Editing a nanobody against a glutaredoxin domain-containing protein

The target, a glutaredoxin domain-containing protein from a Dehalococcoidia bacterium: MPESVILYTVPHCGTCDRARAGLTDEGIDFEERNIMTRRDWFNEAAGYSISVPVILRGQKVQIGWGRSMGCLFQ

The starting binder, a 116-residue nanobody: EVQLVESGGGQVETGGSLRLSCQASGSISSFNAIAWFRQRPGKEREFVATITKNYGRITYGSSVKGRFTISRDNAKSTVYLQMNSLKPEDTAVYYCYAITPTSQSWGQGTQVTVSS

Co-folded model of the target and the binder:
Amino acid sequence: MPESVILYTVPHCGTCDRARAGLTDEGIDFEERNIMTRRDWFNEAAGYSISVPVILRGQKVQIGWGRSMGCLFQ
Amino acid sequence: EVQLVESGGGQVETGGSLRLSCQASGSISSFNAIAWFRQRPGKEREFVATITKNYGRITYGSSVKGRFTISRDNAKSTVYLQMNSLKPEDTAVYYCYAITPTSQSWGQGTQVTVSS
Repeated sequence: MPESVILYTVPHCGTCDRARAGLTDEGIDFEERNIMTRRDWFNEAAGYSISVPVILRGQKVQIGWGRSMGCLFQ
Repeated sequence: EVQLVESGGGQVETGGSLRLSCQASGSISSFNAIAWFRQRPGKEREFVATITKNYGRITYGSSVKGRFTISRDNAKSTVYLQMNSLKPEDTAVYYCYAITPTSQSWGQGTQVTVSS
């Protein structure tokens, strides 16, 4: 079954770049949400973590990528 | 606008313990995240610990993990930072930070001084 995938990011975050590349390499369609551009996306991501990337895969939540939590909000 | 008031700072010897409190002006059950940051002398403000709305997810900075514990009491609208095994490098102004659905707020800070 296809799942909706949402990737929350900030600019200039290496871990976010790796997450984007990883999802793309696996052929996963995803919606990227830059949390610095919309307050509602900021609030969504902040409910799960104070860092990005945050990846939602249906009901599953992934914080970070690989061994890294990623980049803190500010 | 949410107001945050830190308390519990002071002077303590190396190896000692302190508990910081952050009291919010409104219900914290609706906040997206509440965190502690600190600013050591001559350094930028750095992350210490956070607790988020979903799962009550808790994360610590690497320099404090295992020594500090964040917790919250929704009935008292208060978030705590229990600091054990304190070191001189923990000397800093500690700030409470909250993200609500409509705003972000910082407290004014509380000084912690750890003497050798």

The site spans the target's helical residues Arg39, Phe42, Asn43, Glu44, Ala46, Gly47 and Tyr48, strand residues Val61 and Ile63, and loop residues Ser49, Ile50, Met69, Leu72, Phe73 and Gln74. Numbering runs sequentially along each chain, without an antibody scheme. All structures and binding outcomes here are computed predictions, not assay results.

Each candidate edits the incumbent, the best binder so far, and is compared with it. The first incumbent is the starting nanobody, which has no reliable pose on the target.

Is predicted binding impaired by p.Ala33Thr/p.Tyr55Gly? These binder positions lie in CDR1 and CDR2 respectively, and neither has contacts that can be trusted.

Result: Yes, it is impaired. The candidate also lacks a reliable pose, so contacts cannot explain the decline. The incumbent stays.

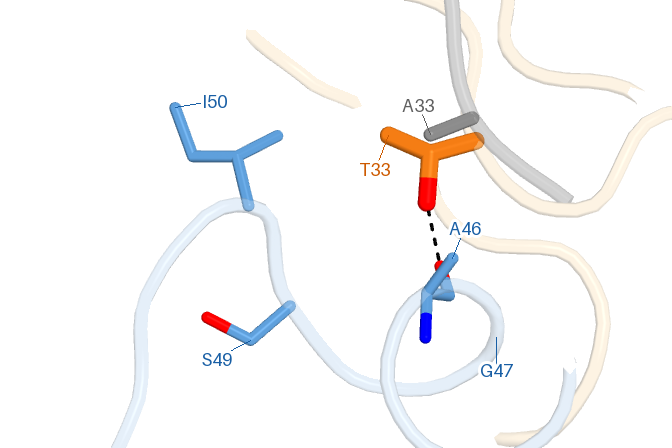
The p.Ala33Thr edit beside target Ala46 and Ile50, with the old side chain gray, the new one orange and target residues blue, as in every close-up. Here and below, any dashes link polar atoms that lie close in one sampled model; the discussion ignores those that don't recur across predictions.

How does p.Asn54Met/p.Pro101Ala rate for predicted binding: helpful, harmful or neutral? It replaces a CDR2 amide and a CDR3 proline, neither with known contacts.

Result: About neutral, and the edits are not kept. With both poses uncertain, this says little about either position.

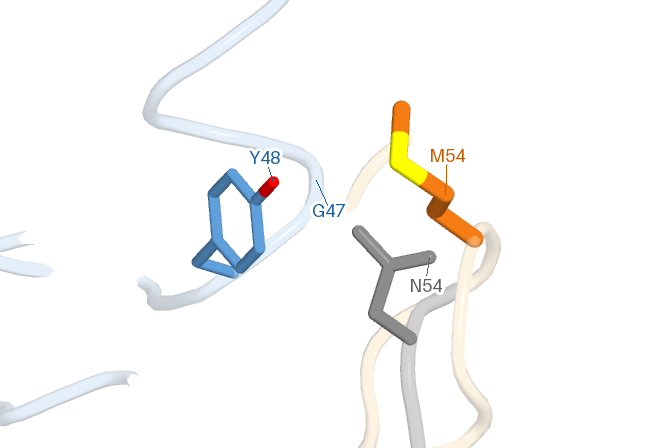
The p.Asn54Met edit with target Gly47 and Tyr48.

Should we expect p.Thr52Val/p.Tyr55Pro to boost binding? Both edits remove hydroxyl groups from CDR2, whose placement is still unknown.

Result: No, expect little change. No credible pose emerges, and the starting binder remains the incumbent.

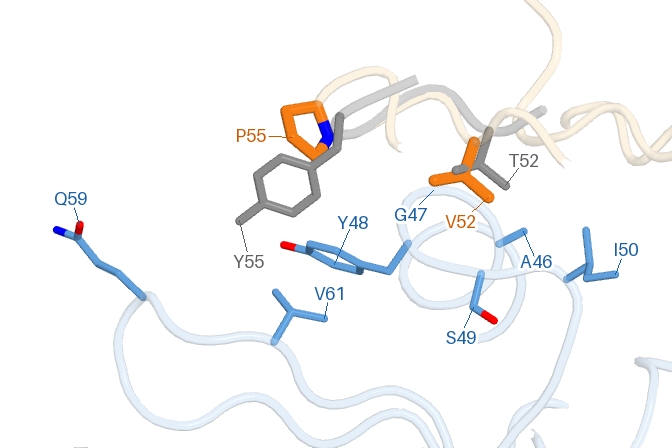
The p.Thr52Val/p.Tyr55Pro edits with target Gly47, Tyr48 and Val61.

Does p.Tyr55Leu/p.Thr100Asn leave predicted binding intact? It replaces an aromatic ring in CDR2 and a threonine in CDR3, again without established contacts.

Result: Yes, and it improves it. A pose appears, with binder Leu55 against target Gly47 and Tyr48, and binder Asn100 grazing target Phe42. Leucine may suit that nonpolar surface, though neither edit can be credited alone. Both pass into the new incumbent.

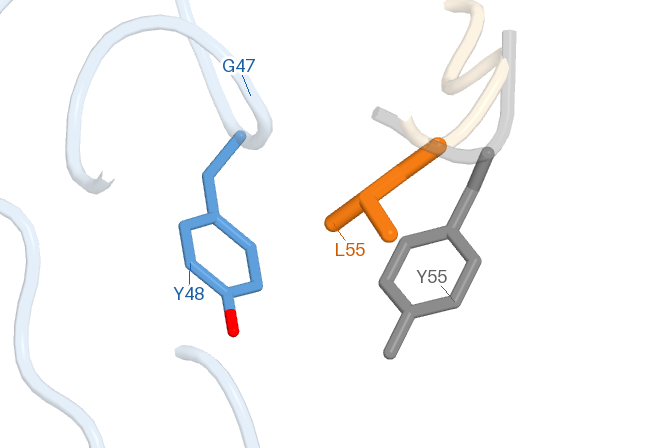
The p.Tyr55Leu edit with target Gly47 and Tyr48, the two binders superimposed.

Is the p.Ala33Leu/p.Asn100Thr candidate predicted to hold the target as well as before? Binder Ala33 only brushes target Ala46, Ser49 and Ile50, while Asn100, which reverts to threonine, grazes target Phe42.

Result: Yes, and far better. Leu33 nestles against target Ala46 and Ile50, and Thr100 makes a backbone hydrogen bond to target Arg39. Binder Asn32, Phe37 and Phe47 gain packing on target Asn43, Gln74 and Leu72 respectively, while binder Ala35 loses it on Ile50, and Thr52 and Leu55 on Gly47. Leucine plausibly fills a hydrophobic space that alanine leaves open, but the gain belongs to the pair. This becomes the incumbent.

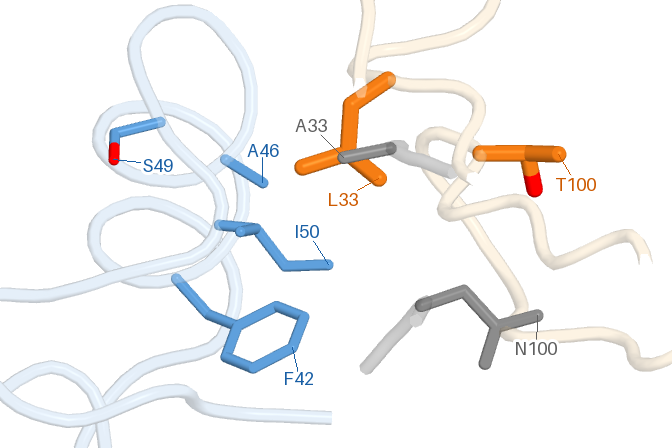
The p.Ala33Leu/p.Asn100Thr edits with target Phe42, Ala46 and Ile50.

Is predicted binding impaired by p.Asn32Leu/p.Thr102Pro? In CDR1, binder Asn32 hydrogen-bonds to target Asn43 and lies against it and Ala46. In CDR3, Thr102 just reaches target Arg39.

Result: Yes, severely. Leu32 keeps the packing but cannot form the side-chain hydrogen bond, and Pro102 still skims Arg39. Binder Thr100 and Pro101 lose backbone bonds to target Arg39 and Asn43 respectively, though Pro101 now rests on Asn43, and binder Leu33 slips off target Ala46. The lost polar links probably matter, so far as two simultaneous edits can tell us. The incumbent stays.

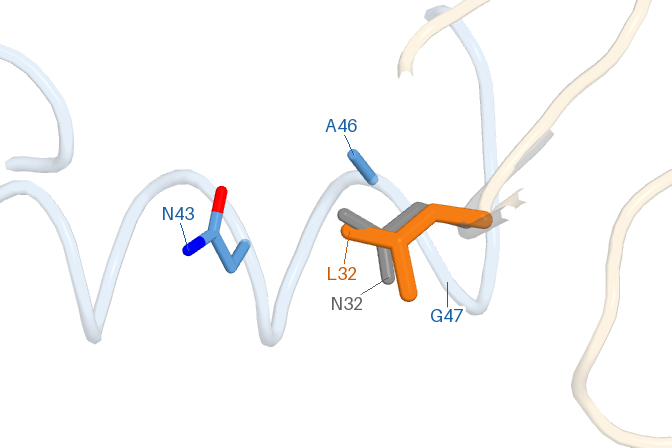
The p.Asn32Leu edit with target Asn43 and Ala46.

How does p.Leu33Ala/p.Gln104Asn rate for predicted binding? Binder Leu33 sits on target Ala46 and Ile50, and CDR3's Gln104 hydrogen-bonds to target Arg39 while leaning on Phe42.

Result: It hurts greatly and is dropped. Asn104 retains both interactions, and binder Thr52 gains a bond to target Tyr48's backbone, but Ala33 scarcely reaches its partners. Lost hydrophobic packing is the likelier cause, although the shorter amide may contribute.

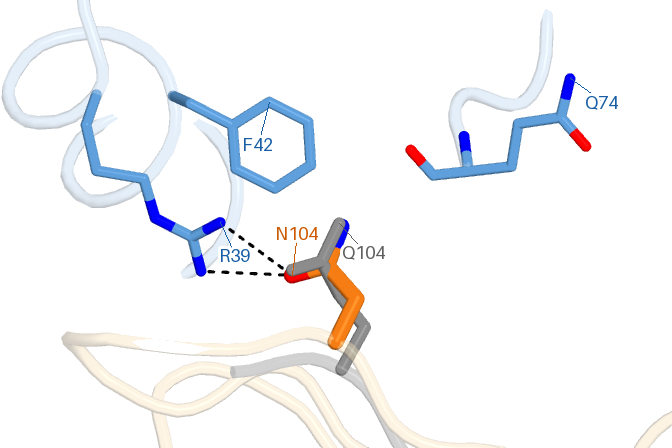
The p.Gln104Asn edit with target Arg39 and Phe42.

Should we expect p.Asn54Ser/p.Pro101Ile to boost binding? Binder Asn54 packs against target Gly47 and Tyr48, bonding to Gly47's backbone through both its own backbone and its side chain. Binder Pro101 makes backbone bonds to target Arg39 and Asn43.

Result: No, expect a steep decline, with no dependable pose. Serine has less reach and isoleucine lacks proline's constraining ring, so either loop might be unsettled. Neither edit is kept.

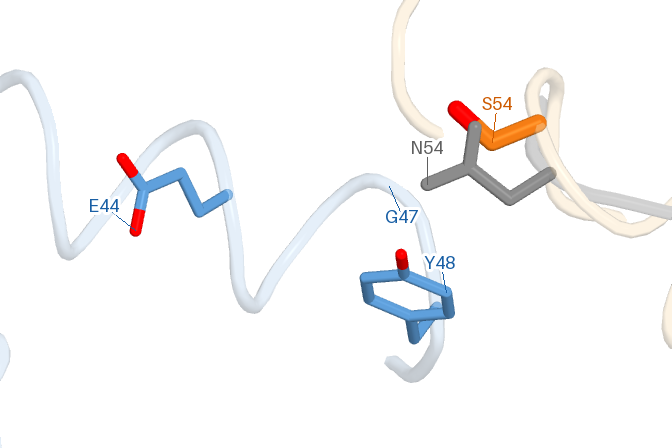
The p.Asn54Ser edit with target Gly47 and Tyr48, the two binders superimposed.

Does p.Asn32Leu/p.Leu33Ala leave predicted binding intact? Binder Asn32 supplies a hydrogen bond to target Asn43, and Leu33 covers target Ala46 and Ile50.

Result: No, it badly impairs binding. Leu32 packs on Asn43 and Ala46 without that bond, Ala33 makes only glancing contact, and binder Phe37 leaves target Gln74. A leucine one position earlier apparently cannot do either residue's job. The incumbent stays.

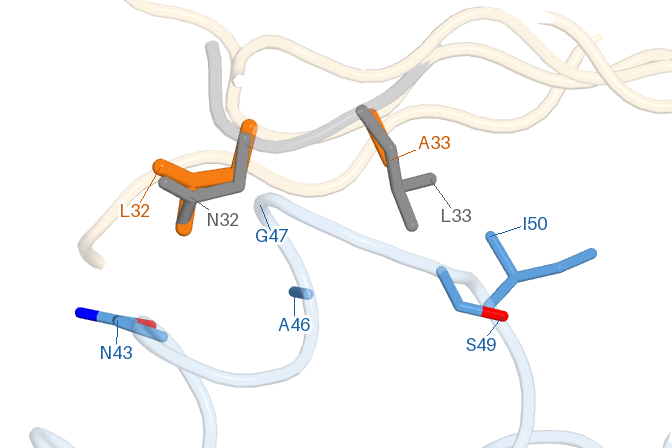
The p.Asn32Leu/p.Leu33Ala edits with target Asn43, Ala46 and Ile50.

Is the p.Asn32Tyr/p.Leu33Gly candidate predicted to hold on as well as before? It changes the same binder pair, facing target Asn43, Ala46 and Ile50.

Result: No, far less well, and its pose becomes uncertain. Tyrosine may crowd the helix, while glycine offers no side chain to pack. It is set aside.

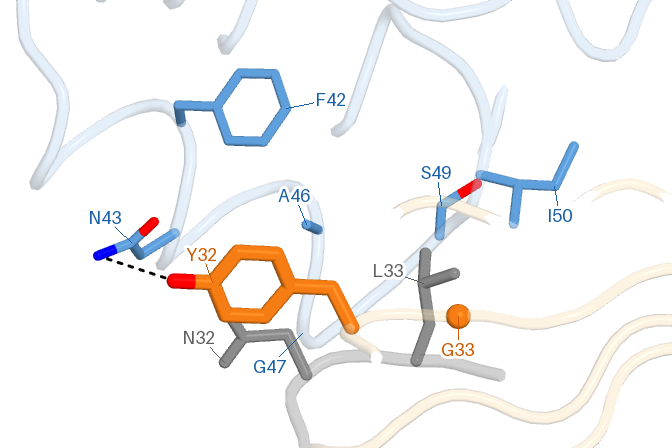
The p.Asn32Tyr/p.Leu33Gly edits with target Asn43, Ala46 and Ile50.

Is predicted binding impaired by p.Leu33Pro/p.Arg57Gln? Binder Leu33 contacts target Ala46 and Ile50, and CDR2's Arg57 lies against target Ile63.

Result: Yes, heavily, and no trustworthy pose remains. Proline could distort CDR1 as well as shorten the side chain, but glutamine's share is unknown. The incumbent is unchanged.

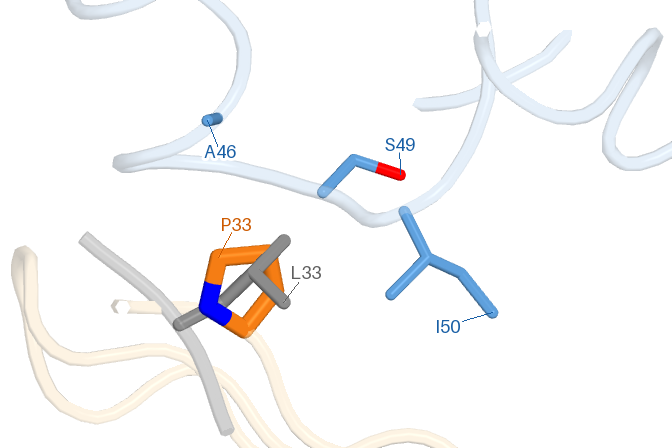
The p.Leu33Pro edit with target Ala46, Ser49 and Ile50.

Does p.Arg57Ile help predicted binding, hurt it, or neither? Binder Arg57 brings a long, charged side chain to target Ile63.

Result: It helps. Ile57 also packs on Ile63. Binder Thr52 regains packing on target Gly47, while binder Asn54 loses its side-chain bond to Gly47 but keeps the backbone one. A compact hydrocarbon probably suits the nonpolar Ile63 better than a flexible, charged group does. This single edit earns the credit and gives the new incumbent.

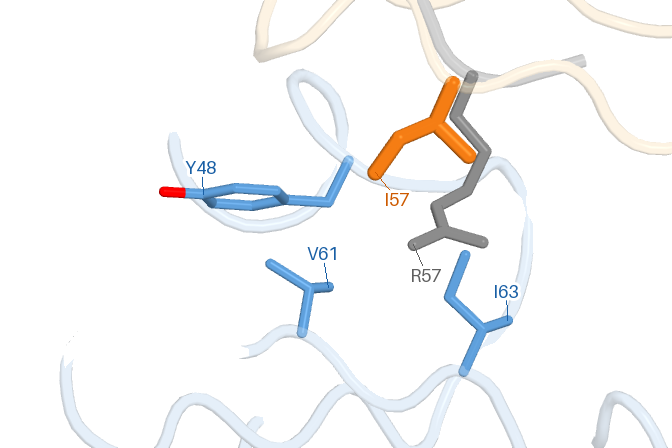
The p.Arg57Ile edit with target Tyr48, Val61 and Ile63.

Should we expect p.Pro101Gly/p.Thr102Ser to boost binding? Binder Pro101 bonds through its backbone to target Arg39 and Asn43, and Thr102 lightly touches Arg39.

Result: No, expect a large decline. Ser102 gains packing on Arg39 and a backbone bond to Asn43, but Gly101 merely brushes target Phe42 and Asn43. Binder Thr100 loses its Arg39 bond, and binder Asn32 trades its packing and bond with Asn43's side chain for a bond to that residue's backbone. Proline may hold CDR3 in a shape that glycine cannot maintain. Both edits are dropped.

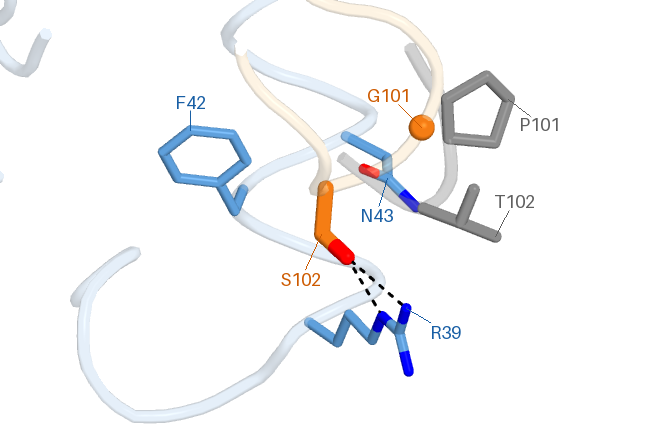
The p.Pro101Gly/p.Thr102Ser edits with target Arg39, Phe42 and Asn43.

Does p.Asn32Asp/p.Leu55Glu leave predicted binding intact? Binder Asn32 bonds to target Asn43 and packs on it and Ala46, while Leu55 now only grazes target Val61.

Result: No, binding is greatly impaired and the pose is unreliable. Both edits add negative charge, which is costly to bury, and aspartate cannot donate hydrogen bonds as asparagine does. Either could be responsible. The incumbent stays.

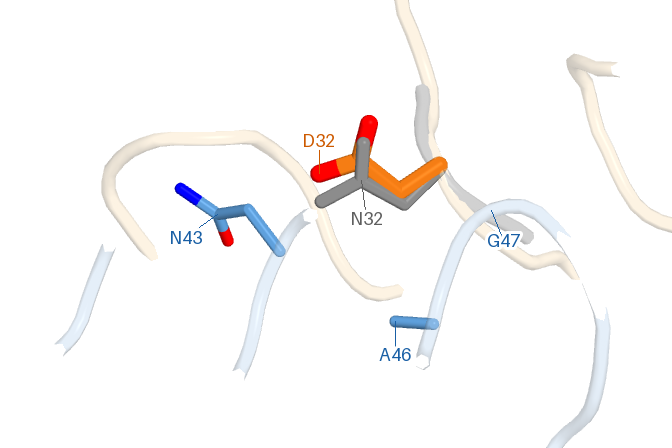
The p.Asn32Asp edit with target Asn43 and Ala46, the two binders superimposed.

Is the p.Leu33Met/p.Ile99Phe candidate predicted to hold on as well as before? Binder Leu33 meets target Ala46 and Ile50, and CDR3's Ile99 meets target Phe42 and Ala46.

Result: No, much less well, with no convincing pose. Both replacements are hydrophobic, so shape is the likely problem, perhaps crowding around Ala46. Neither is kept.

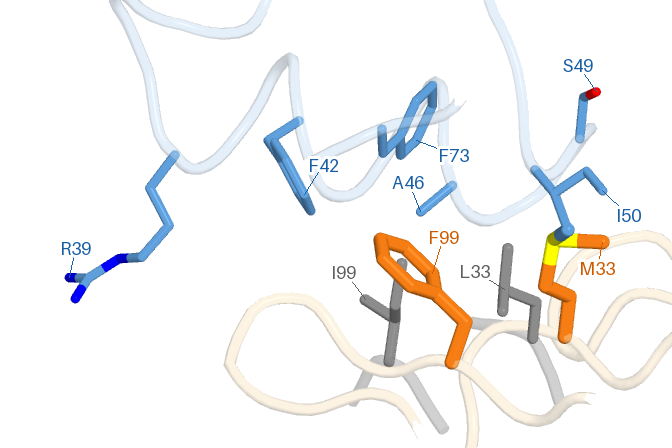
The p.Leu33Met/p.Ile99Phe edits with target Phe42, Ala46 and Ile50.

Is predicted binding impaired by p.Asn32Arg/p.Leu33Val? Binder Asn32 engages target Asn43 and Ala46, beside Leu33 on Ala46 and Ile50.

Result: Yes, sharply. Arg32 still touches Ala46, but bonds to Asn43's backbone and no longer packs on that residue. Val33 keeps both partners, and binder Phe37 gains target Leu72. The longer arginine or the shorter valine could spoil the fit. The incumbent stays.

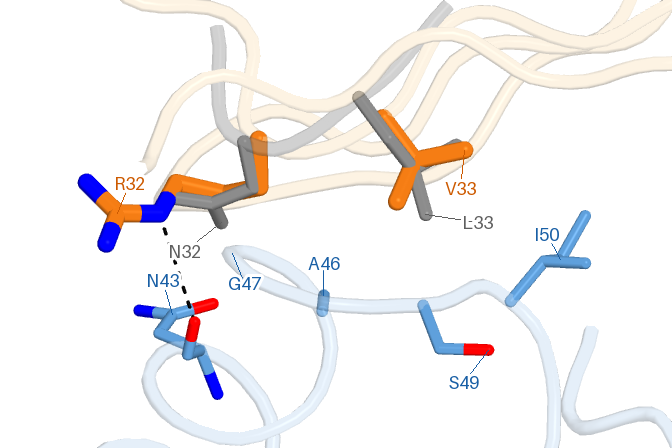
The p.Asn32Arg/p.Leu33Val edits with target Asn43, Ala46 and Ile50.

How does p.Leu33Val/p.Asn54Thr rate for predicted binding? Binder Leu33 spans target Ala46 and Ile50, while Asn54 packs on target Gly47 and Tyr48 and shares a backbone bond with Gly47.

Result: It hurts greatly and is discarded. Thr54 preserves those contacts, but Val33 packs only on Ile50. Binder Asn32 loses packing on target Asn43, and Phe37 gains target Leu72. Suspicion falls on valine's shorter reach, without clearing threonine.

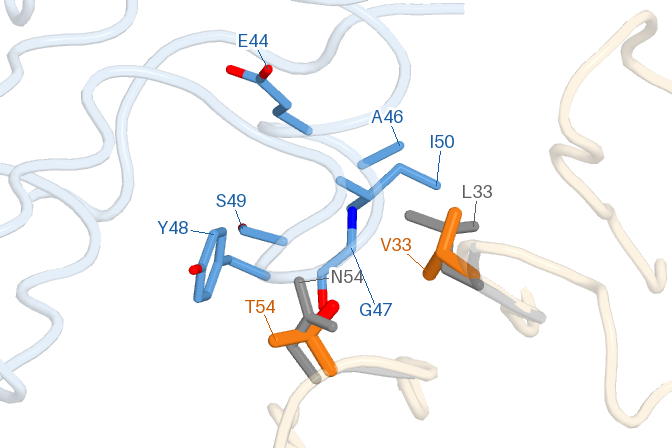
The p.Leu33Val/p.Asn54Thr edits with target Ala46, Gly47, Tyr48 and Ile50.

Should we expect p.Leu33Val alone to boost binding? It takes one carbon from the binder side chain resting on target Ala46 and Ile50.

Result: No, expect a large decline. Val33 touches both residues, so contacts alone do not explain it. Valine, shorter and branched nearer the backbone, probably fills the space less snugly. This edit could by itself account for the declines of the two preceding candidates, leaving Arg32 and Thr54 unjudged. The incumbent stays.

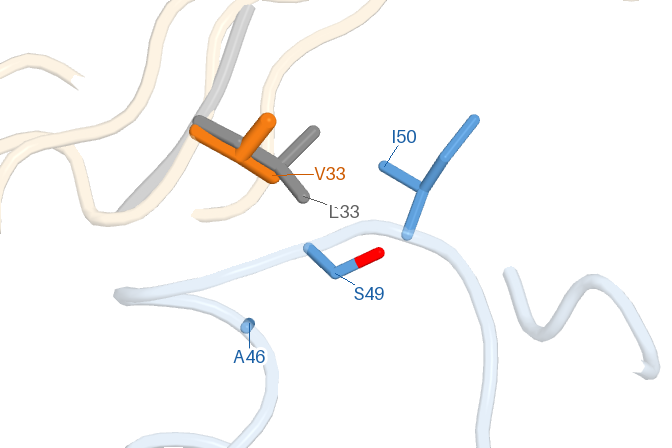
The p.Leu33Val edit with target Ala46, Ser49 and Ile50.

The best design is therefore p.Ala33Leu/p.Tyr55Leu/p.Arg57Ile, with a confidently modelled interface and far better predicted binding than the start: EVQLVESGGGQVETGGSLRLSCQASGSISSFNLIAWFRQRPGKEREFVATITKNLGIITYGSSVKGRFTISRDNAKSTVYLQMNSLKPEDTAVYYCYAITPTSQSWGQGTQVTVSS

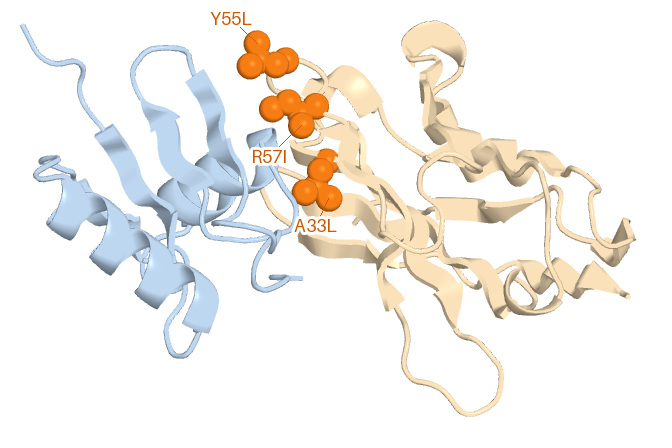
The whole final complex, target pale blue and binder pale orange, with side chains that differ from the start as orange spheres.

For this target, the predictions favor closely fitted hydrophobic side chains bordered by hydrogen bonds. The clearest preferences, each shown by a single edit, are binder leucine over valine at 33, against target Ala46 and Ile50, and isoleucine over arginine at 57, against target Ile63. Binder Ile99 covers target Phe42 and Ala46. Leu55 is retained, but its own contribution is uncertain.

Along the target helix, the models favor a small neutral amide at binder 32 for Asn43, and Thr100 and Pro101 to present the CDR3 backbone to Arg39 and Asn43. Binder Gln104 also bonds to Arg39, while Thr52 and Asn54 bond to target Gly47's backbone and pack on Tyr48. Binder aromatics Phe37, Phe47 and Tyr97 surround target Ile50, reaching Met69, Leu72 and Gln74 between them, and binder Thr59 meets Met69; these positions go untested.

Above all, the predictions argue against shrinking binder Leu33. On the weaker evidence of paired edits, they also discourage replacing Asn32, loosening Pro101, putting a bulky ring at 99, or adding acidic residues at 32 and 55.